Student: How does an antibody grip a surface crowded with lysine and arginine, yet broken by hydrophobic patches and exposed backbone? That is the problem posed by the ribonuclease P protein component from Eubacteriales.

The target sequence is MQKKYLIKKNSDYRKVYNKGISLSNRYTVIFVYKNNLNLKRLGFSVSKKIGKAVRRNFVRRRMKEICRLNKDWFLNGYDYIFIARKGIDEISYKALKNGMEKLAYRISKHITRET

The starting antibody Fv is VH: EVQLQQSGPELVQPGASVKISCKTSGYDLEYDGIHWVKQSHGKSLEWIGGINIINGLTSYKQSFKDKATLTVDKSSSTAYMELNSLTSEDSAVYYCATDGSGYWGQGTLVTVSA VL: DILLTQSPAILSVSPGERVSFSCRASQSIDPFVHWFQQRINGSPRLLIEYADELHSGIPSRFSGSGSGTDFTLTINSVESEDIADYYCQQNYGITATFGSGTKLEIK

Predicted complex (target, then binder):
Amino acid sequence: MQKKYLIKKNSDYRKVYNKGISLSNRYTVIFVYKNNLNLKRLGFSVSKKIGKAVRRNFVRRRMKEICRLNKDWFLNGYDYIFIARKGIDEISYKALKNGMEKLAYRISKHITRET
Amino acid sequence: EVQLQQSGPELVQPGASVKISCKTSGYDLEYDGIHWVKQSHGKSLEWIGGINIINGLTSYKQSFKDKATLTVDKSSSTAYMELNSLTSEDSAVYYCATDGSGYWGQGTLVTVSA
Amino acid sequence: DILLTQSPAILSVSPGERVSFSCRASQSIDPFVHWFQQRINGSPRLLIEYADELHSGIPSRFSGSGSGTDFTLTINSVESEDIADYYCQQNYGITATFGSGTKLEIK
Repeated sequence: MQKKYLIKKNSDYRKVYNKGISLSNRYTVIFVYKNNLNLKRLGFSVSKKIGKAVRRNFVRRRMKEICRLNKDWFLNGYDYIFIARKGIDEISYKALKNGMEKLAYRISKHITRET
Repeated sequence: EVQLQQSGPELVQPGASVKISCKTSGYDLEYDGIHWVKQSHGKSLEWIGGINIINGLTSYKQSFKDKATLTVDKSSSTAYMELNSLTSEDSAVYYCATDGSGYWGQGTLVTVSA
Repeated sequence: DILLTQSPAILSVSPGERVSFSCRASQSIDPFVHWFQQRINGSPRLLIEYADELHSGIPSRFSGSGSGTDFTLTINSVESEDIADYYCQQNYGITATFGSGTKLEIK
């Protein structure tokens, strides 16, 4: 995924957490907040609760790849953050993708309806 | 094993307030939402509202906007709902539930007696 | 506000029969419909997620179907433990609503 589509600064992550809306399922949480850019940006949060560094990196790379292949789930002008929940490293790629897609769909529908 | 344990039944007078707790165990509440549901005797389920745990952002059904207040204490993994200015129409079982995960508390009976 | 209309209010069937519960939404919400069971004095129990996905630990005699505005919960062969109220729920956005419920009675 190109760097311009990634949230880089911790302050931008905190802004989305503090002001954004969220939805969750068993294994993931999605946050969204408007940005002042003419592009979509994605962030990924995988805490030490998930496991050791190798497990966390596996989860992070898998979520990034799912989003890289499915950029049309996301609206330009918004920052989205996916947060991993306990057990996410034990489900299949297909199950993770399906769950992320449904959360992205619901939260984007809400934004479109409110604009 | 995930469990949502609600506080015990409440018998209260009209005009009083009540605060119901929902303590989670085996569940990472920090990144989830908790929503609350009312069920009057012999009636269907009615969504009251929900709370985002990270930023405290709440959403309410319009009819509950002035009746219910949702809060959370992250350090104890406990969500709360306060109902104010109670009337007999507030007598019901109240449930807490997780967002998206399908876990429900056992319910808290609130009885408002004249 | 998205309204969910459940029909009929009561279903009365014999053990082993097939039964279907109807839920109609005031607008297209697929697949964001979920089905819950509530036995007497019990909490709601999630059966079906996203219209047709069986929740973990739920018997395979339960299934869901539908799209757009029309959704169905089916019990292929009713058992006595299935005596309960059944609710559909939508969570299309960040708010939720429930249908009025359908009571299942076993003859």

Tutor: We can weigh each replacement against the best design so far, the current lead, numbering sequentially along each chain. All structures and binding effects here are computed estimates, not measurements.

Student: Would heavy G100D count as affinity-maturing?

Tutor: No, predicted affinity erodes sharply. Heavy Gly100 grazes target Ser24, Asn25 and Arg26, while the aspartate variant has no reliable pose. There may be no room for a side chain.

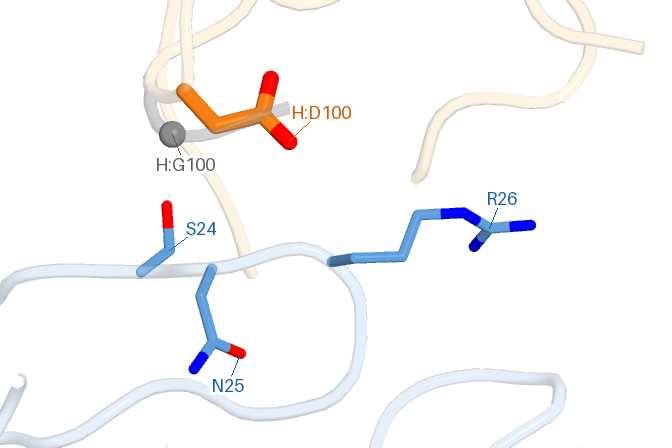
Heavy G100D overlaid on the earlier pose near target Ser24, Asn25 and Arg26, with old side chains gray, new ones orange and target residues blue. Dashes in these pictures mark polar contacts in a single prediction; only those that persist from model to model count as bonds in the text.

Student: What does heavy L57I do to target engagement?

Tutor: Probably nothing. Leucine brushes target Gly20 and Ile21, and isoleucine adds only glancing contact with Asn18 and Lys19. The lead stays.

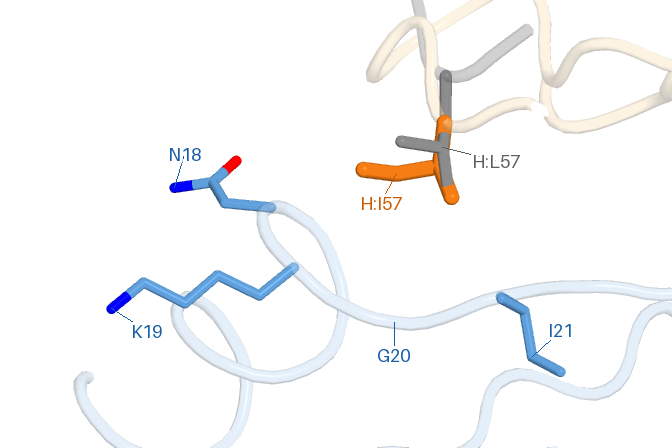
Heavy L57I beside target Asn18 to Ile21.

Student: Does heavy L57I + light H55Y lose or gain affinity?

Tutor: It gains predicted affinity and becomes the current lead. Heavy Ile57 now rests against target Lys19, but neither histidine nor tyrosine at light 55 makes steady target contact. Since L57I alone is neutral, the tyrosine may help indirectly or in combination; the contacts don't show how.

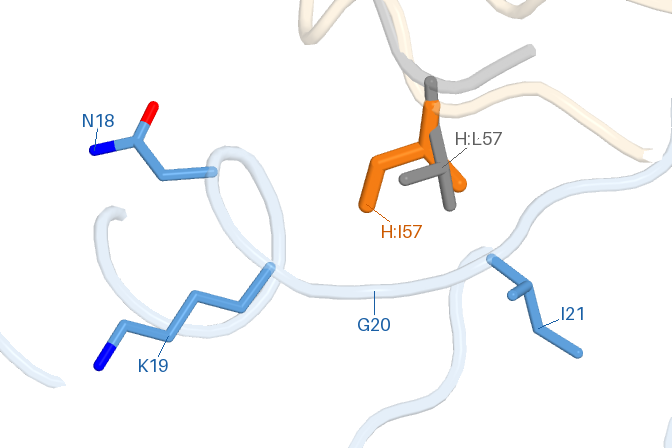
Heavy L57I near target Asn18, Lys19, Gly20 and Ile21.

Student: Might heavy G100D bind more poorly on this lead?

Tutor: Yes, far poorer binding is expected. The glycine here hydrogen-bonds to target Arg26, backbone to backbone, and aspartate again leaves the pose uncertain. Such a close approach seems to need glycine.

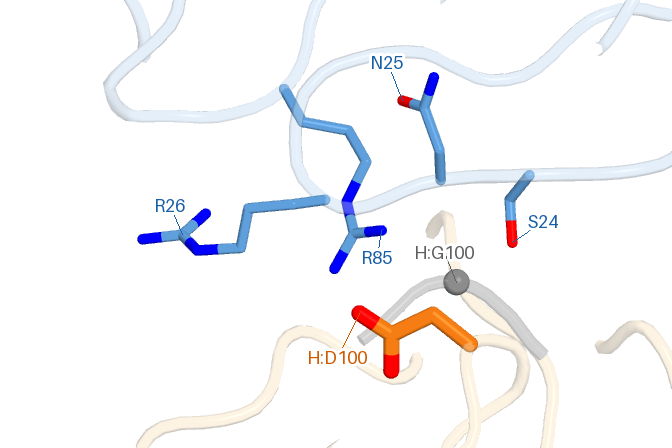
Heavy G100D near target Ser24, Asn25, Arg26 and Arg85.

Student: Does heavy N55Y + light I94L bind less well than the current lead?

Tutor: Yes, much less well in the prediction. Heavy Asn55 hydrogen-bonds to the backbone of target Tyr17 and Gly20, while light Ile94 lies against target Ile21, Leu23 and His110. The variant has no dependable pose, and either replacement could be responsible.

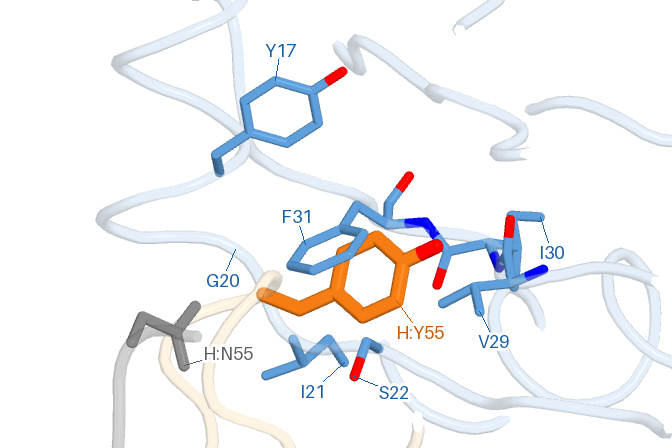
Heavy N55Y overlaid on the earlier pose near target Tyr17, Gly20 and Phe31.

Student: Would heavy N52Q mature affinity?

Tutor: Yes, by prediction, and it becomes the lead. Asparagine hydrogen-bonds to target Ser22 and contacts Phe31. Glutamine gives up Phe31 but keeps the Ser22 bond, adds bonds to the Gly20 and Ser22 backbone, and nestles against Ile21. Its extra methylene apparently brings the amide within reach of that strand.

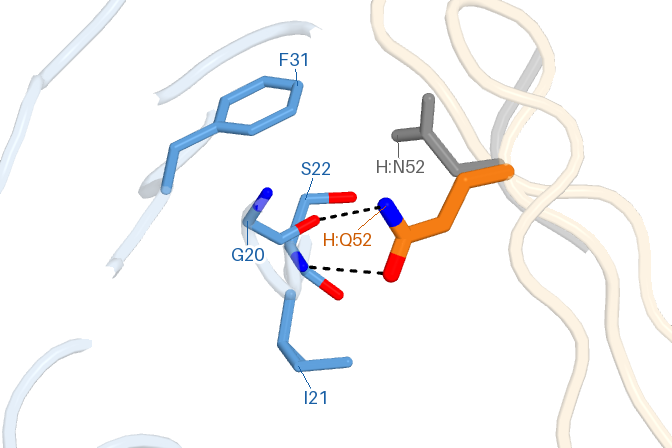
Heavy N52Q with target Gly20, Ile21, Ser22 and Phe31.

Student: What is the consequence of light I94F for engagement?

Tutor: Probably no change. Isoleucine contacts target Leu23 and His110, phenylalanine only His110. Hydrogen bonds to target Ser22 and Arg106 also drop out, so the contacts don't explain the tie.

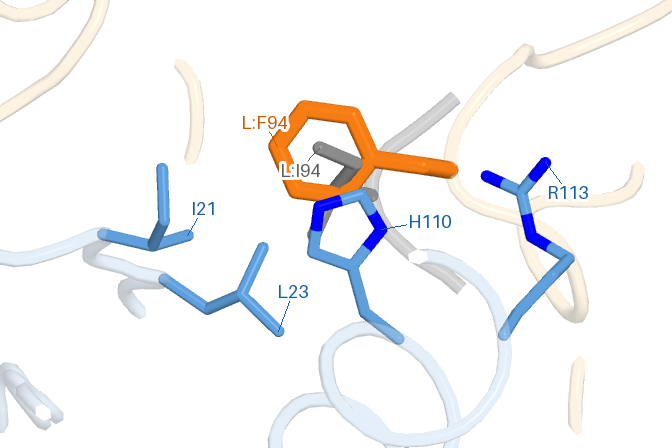
Light I94F near target Ile21, Leu23 and His110.

Student: Does light I94L alone lose or gain affinity?

Tutor: Neither, as modelled. Leucine keeps target Leu23 and His110 and adds Ile21, so this patch seems to accept various hydrophobic shapes. That points to heavy N55Y in the earlier pair, although the lead has since changed.

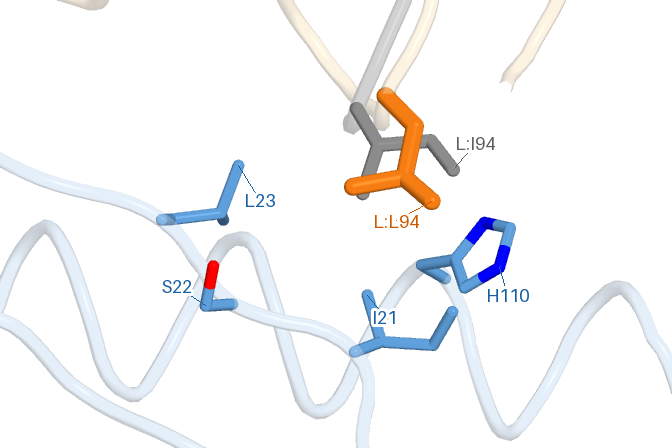
Light I94L near target Ile21, Leu23 and His110.

Student: Might heavy Y27F + G33Y bind more poorly?

Tutor: Yes, poorer binding is expected. Heavy Tyr27 leans on target Arg85 and Lys86, whereas phenylalanine keeps only Arg85. Heavy Gly33 skims target Ser24, and the much larger tyrosine merely skims Ser22. Their effects cannot be separated.

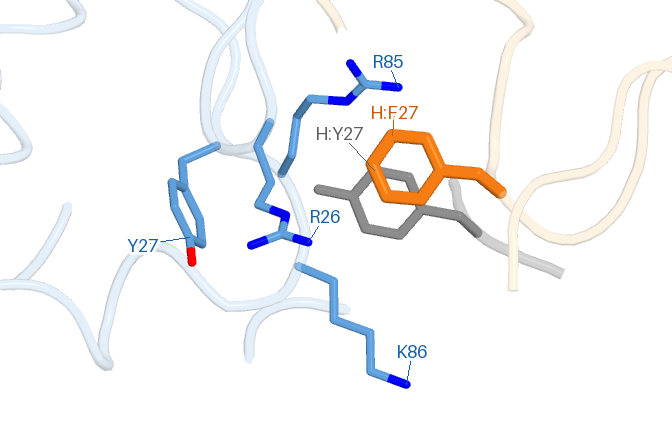
Heavy Y27F beside target Arg85 and Lys86.

Student: Does heavy N55S bind less well?

Tutor: Yes, predicted binding is far weaker. Serine still contacts target Asn18 but loses both backbone hydrogen bonds, to Tyr17 and Gly20. Heavy Gln52 also loses a bond to target Ser22. Polarity alone seems insufficient without the amide's reach and geometry.

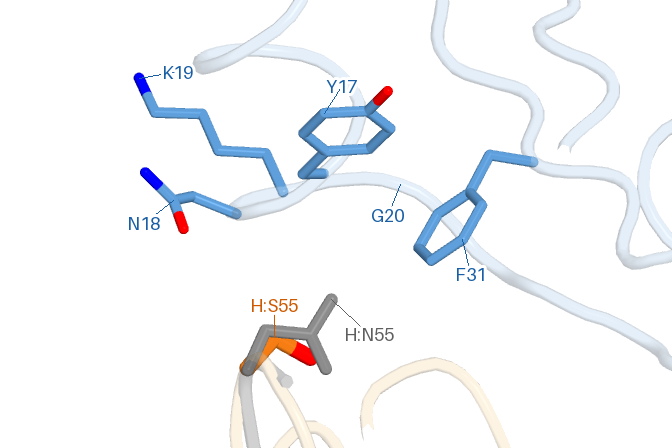
Heavy N55S near target Tyr17, Asn18 and Gly20.

Student: Would heavy Y31N be an affinity-maturing change?

Tutor: No, computed affinity falls steeply. Tyrosine covers target Tyr17, Val29, Phe31 and Ile83, while asparagine reaches only Val29 and Ile83. A small polar group presumably covers this hydrophobic patch poorly.

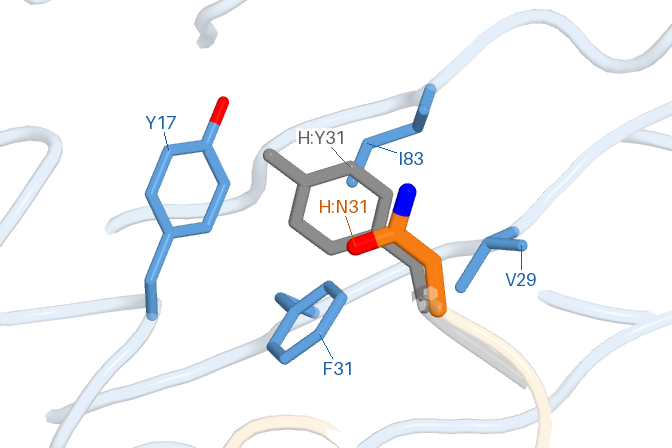
Heavy Y31N against target Tyr17, Val29, Phe31 and Ile83.

Student: How does heavy D32W affect engagement?

Tutor: It probably weakens it. Aspartate hydrogen-bonds to target Ser24 and forms a salt bridge with Arg85; tryptophan only lies against Arg85. A new salt bridge from heavy Asp99 to target Arg106 apparently cannot compensate.

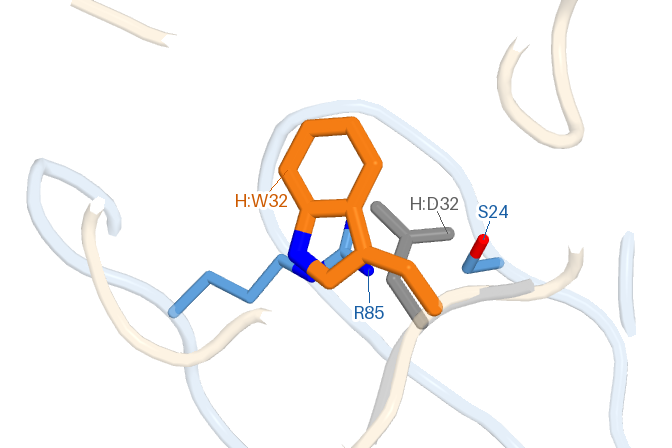
Heavy D32W with target Ser24 and Arg85.

Student: Does heavy Y31S + light E53D lose or gain affinity?

Tutor: It loses a great deal of predicted affinity. The pair removes the ring from that hydrophobic patch and shortens the acid paired with target Lys102, and no trustworthy pose emerges. Heavy Y31N makes the ring a plausible cause, but neither replacement is isolated.

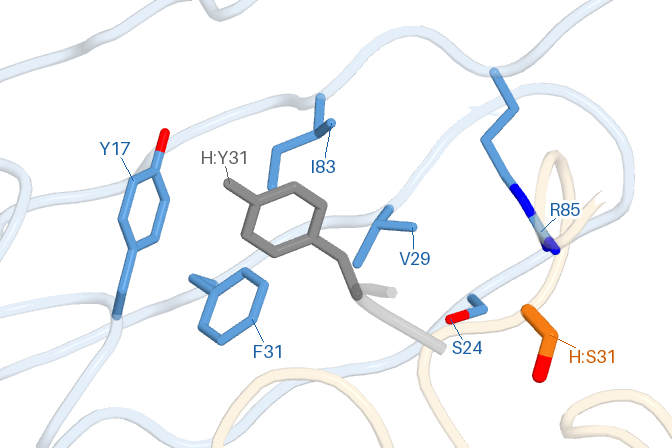
Heavy Y31S overlaid on the earlier pose near target Tyr17, Val29, Phe31 and Ile83.

Student: Might light E53K bind more poorly?

Tutor: Yes, that is the expectation. Glutamate forms a salt bridge with target Lys102, while lysine finds no lasting contact. Like charges probably keep them apart.

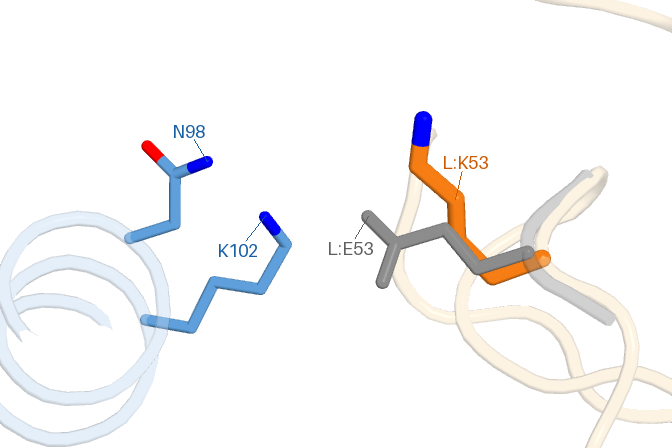
Light E53K near target Asn98 and Lys102.

Student: Does heavy D99S bind less well?

Tutor: Yes, less well in the model. Aspartate sits against target Ser24 and hydrogen-bonds to its backbone, whereas serine hardly reaches it. Losing a negative charge beside this basic surface may also matter.

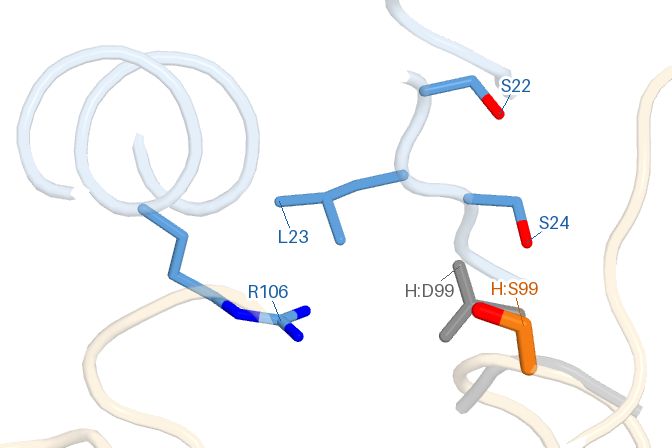
Heavy D99S near target Ser24 and Arg106.

Student: Would light Y92L mature affinity?

Tutor: Yes, it is predicted to, and it becomes the lead. Tyrosine both hydrogen-bonds to and presses against target Tyr105 and Lys109; leucine keeps only the packing. It may fit the ring and the lysine's hydrocarbon stem more comfortably, though the contacts alone don't explain the gain.

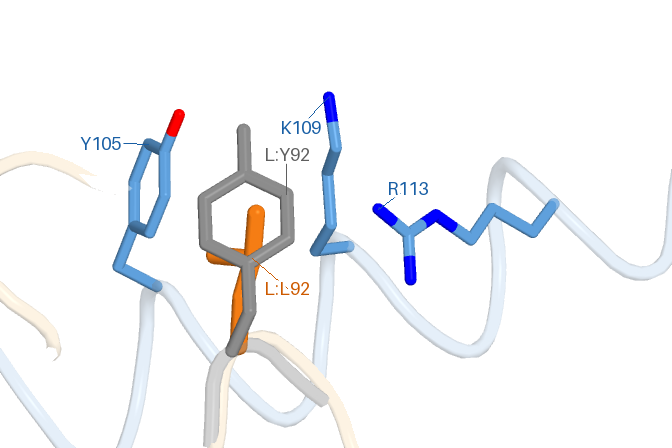
Light Y92L with target Tyr105 and Lys109.

Student: What follows for engagement from heavy Q52G + N55R?

Tutor: Probably much weaker engagement, with no credible pose. Both amides that bind the backbone between target Tyr17 and Ser22 disappear, and a positive charge arrives on a basic surface. Any of these could contribute.

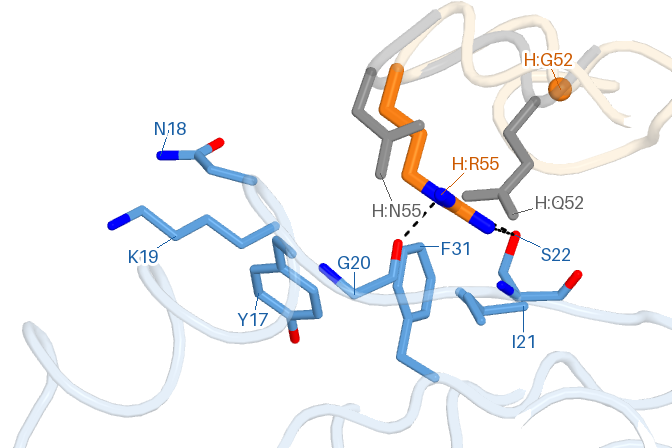
Heavy Q52G + N55R along target Tyr17 to Ser22.

Student: Does heavy D28G + light G93Y lose or gain affinity?

Tutor: Neither, by prediction. Heavy 28 loses its salt bridge with target Lys49 and its backbone bond to Arg85. Light 93 trades a backbone bond to target Arg106 for packing against Lys109 and Arg113. Losses and gains may cancel, and the lead stays.

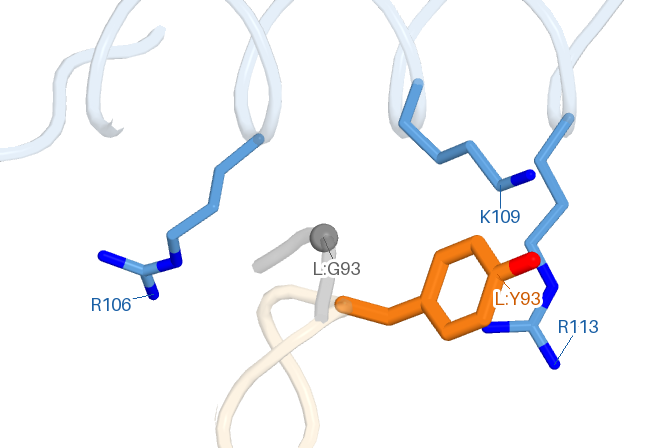
Light G93Y near target Arg106, Lys109 and Arg113.

Student: Which design is best overall?

Tutor: The one carrying heavy N52Q + L57I and light H55Y + Y92L. It has a confidently modelled interface and is predicted to bind far better than the start.

Its sequence is VH: EVQLQQSGPELVQPGASVKISCKTSGYDLEYDGIHWVKQSHGKSLEWIGGIQIINGITSYKQSFKDKATLTVDKSSSTAYMELNSLTSEDSAVYYCATDGSGYWGQGTLVTVSA VL: DILLTQSPAILSVSPGERVSFSCRASQSIDPFVHWFQQRINGSPRLLIEYADELYSGIPSRFSGSGSGTDFTLTINSVESEDIADYYCQQNLGITATFGSGTKLEIK

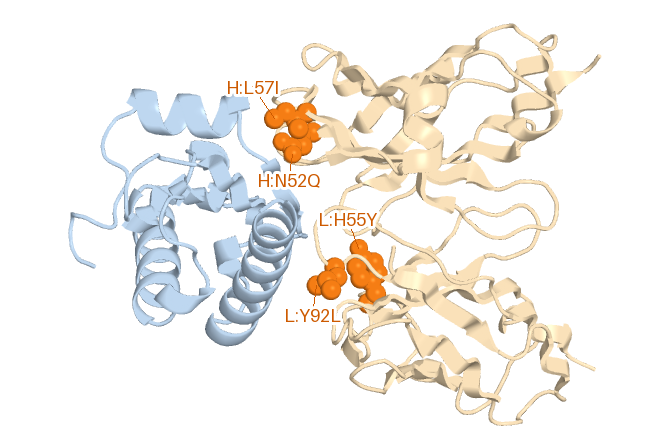
The final complex, with the target pale blue, the binder pale orange and side chains differing from the start as orange spheres.

Student: So what does this target want from a binder?

Tutor: The predictions favor amides of the right length against its exposed backbone: glutamine at heavy 52 and asparagine at heavy 55. They favor tyrosine at heavy 31 over target Val29, Phe31 and Ile83, and glycine at heavy 100. Acids suit heavy 32, heavy 99 and light 53, facing target Arg85, Ser24 and Lys102 respectively.

Leucine is preferred to tyrosine at light 92, while light 94 accepts several hydrophobic side chains. Light Phe32, Tyr50 and Asn91 also contact the helix bearing target Lys102 and Arg106, but no variant tests them. The predictions argue against shrinking heavy 31 or 55, putting aspartate at heavy 100, removing those three acids, or facing target Lys102 with another positive charge.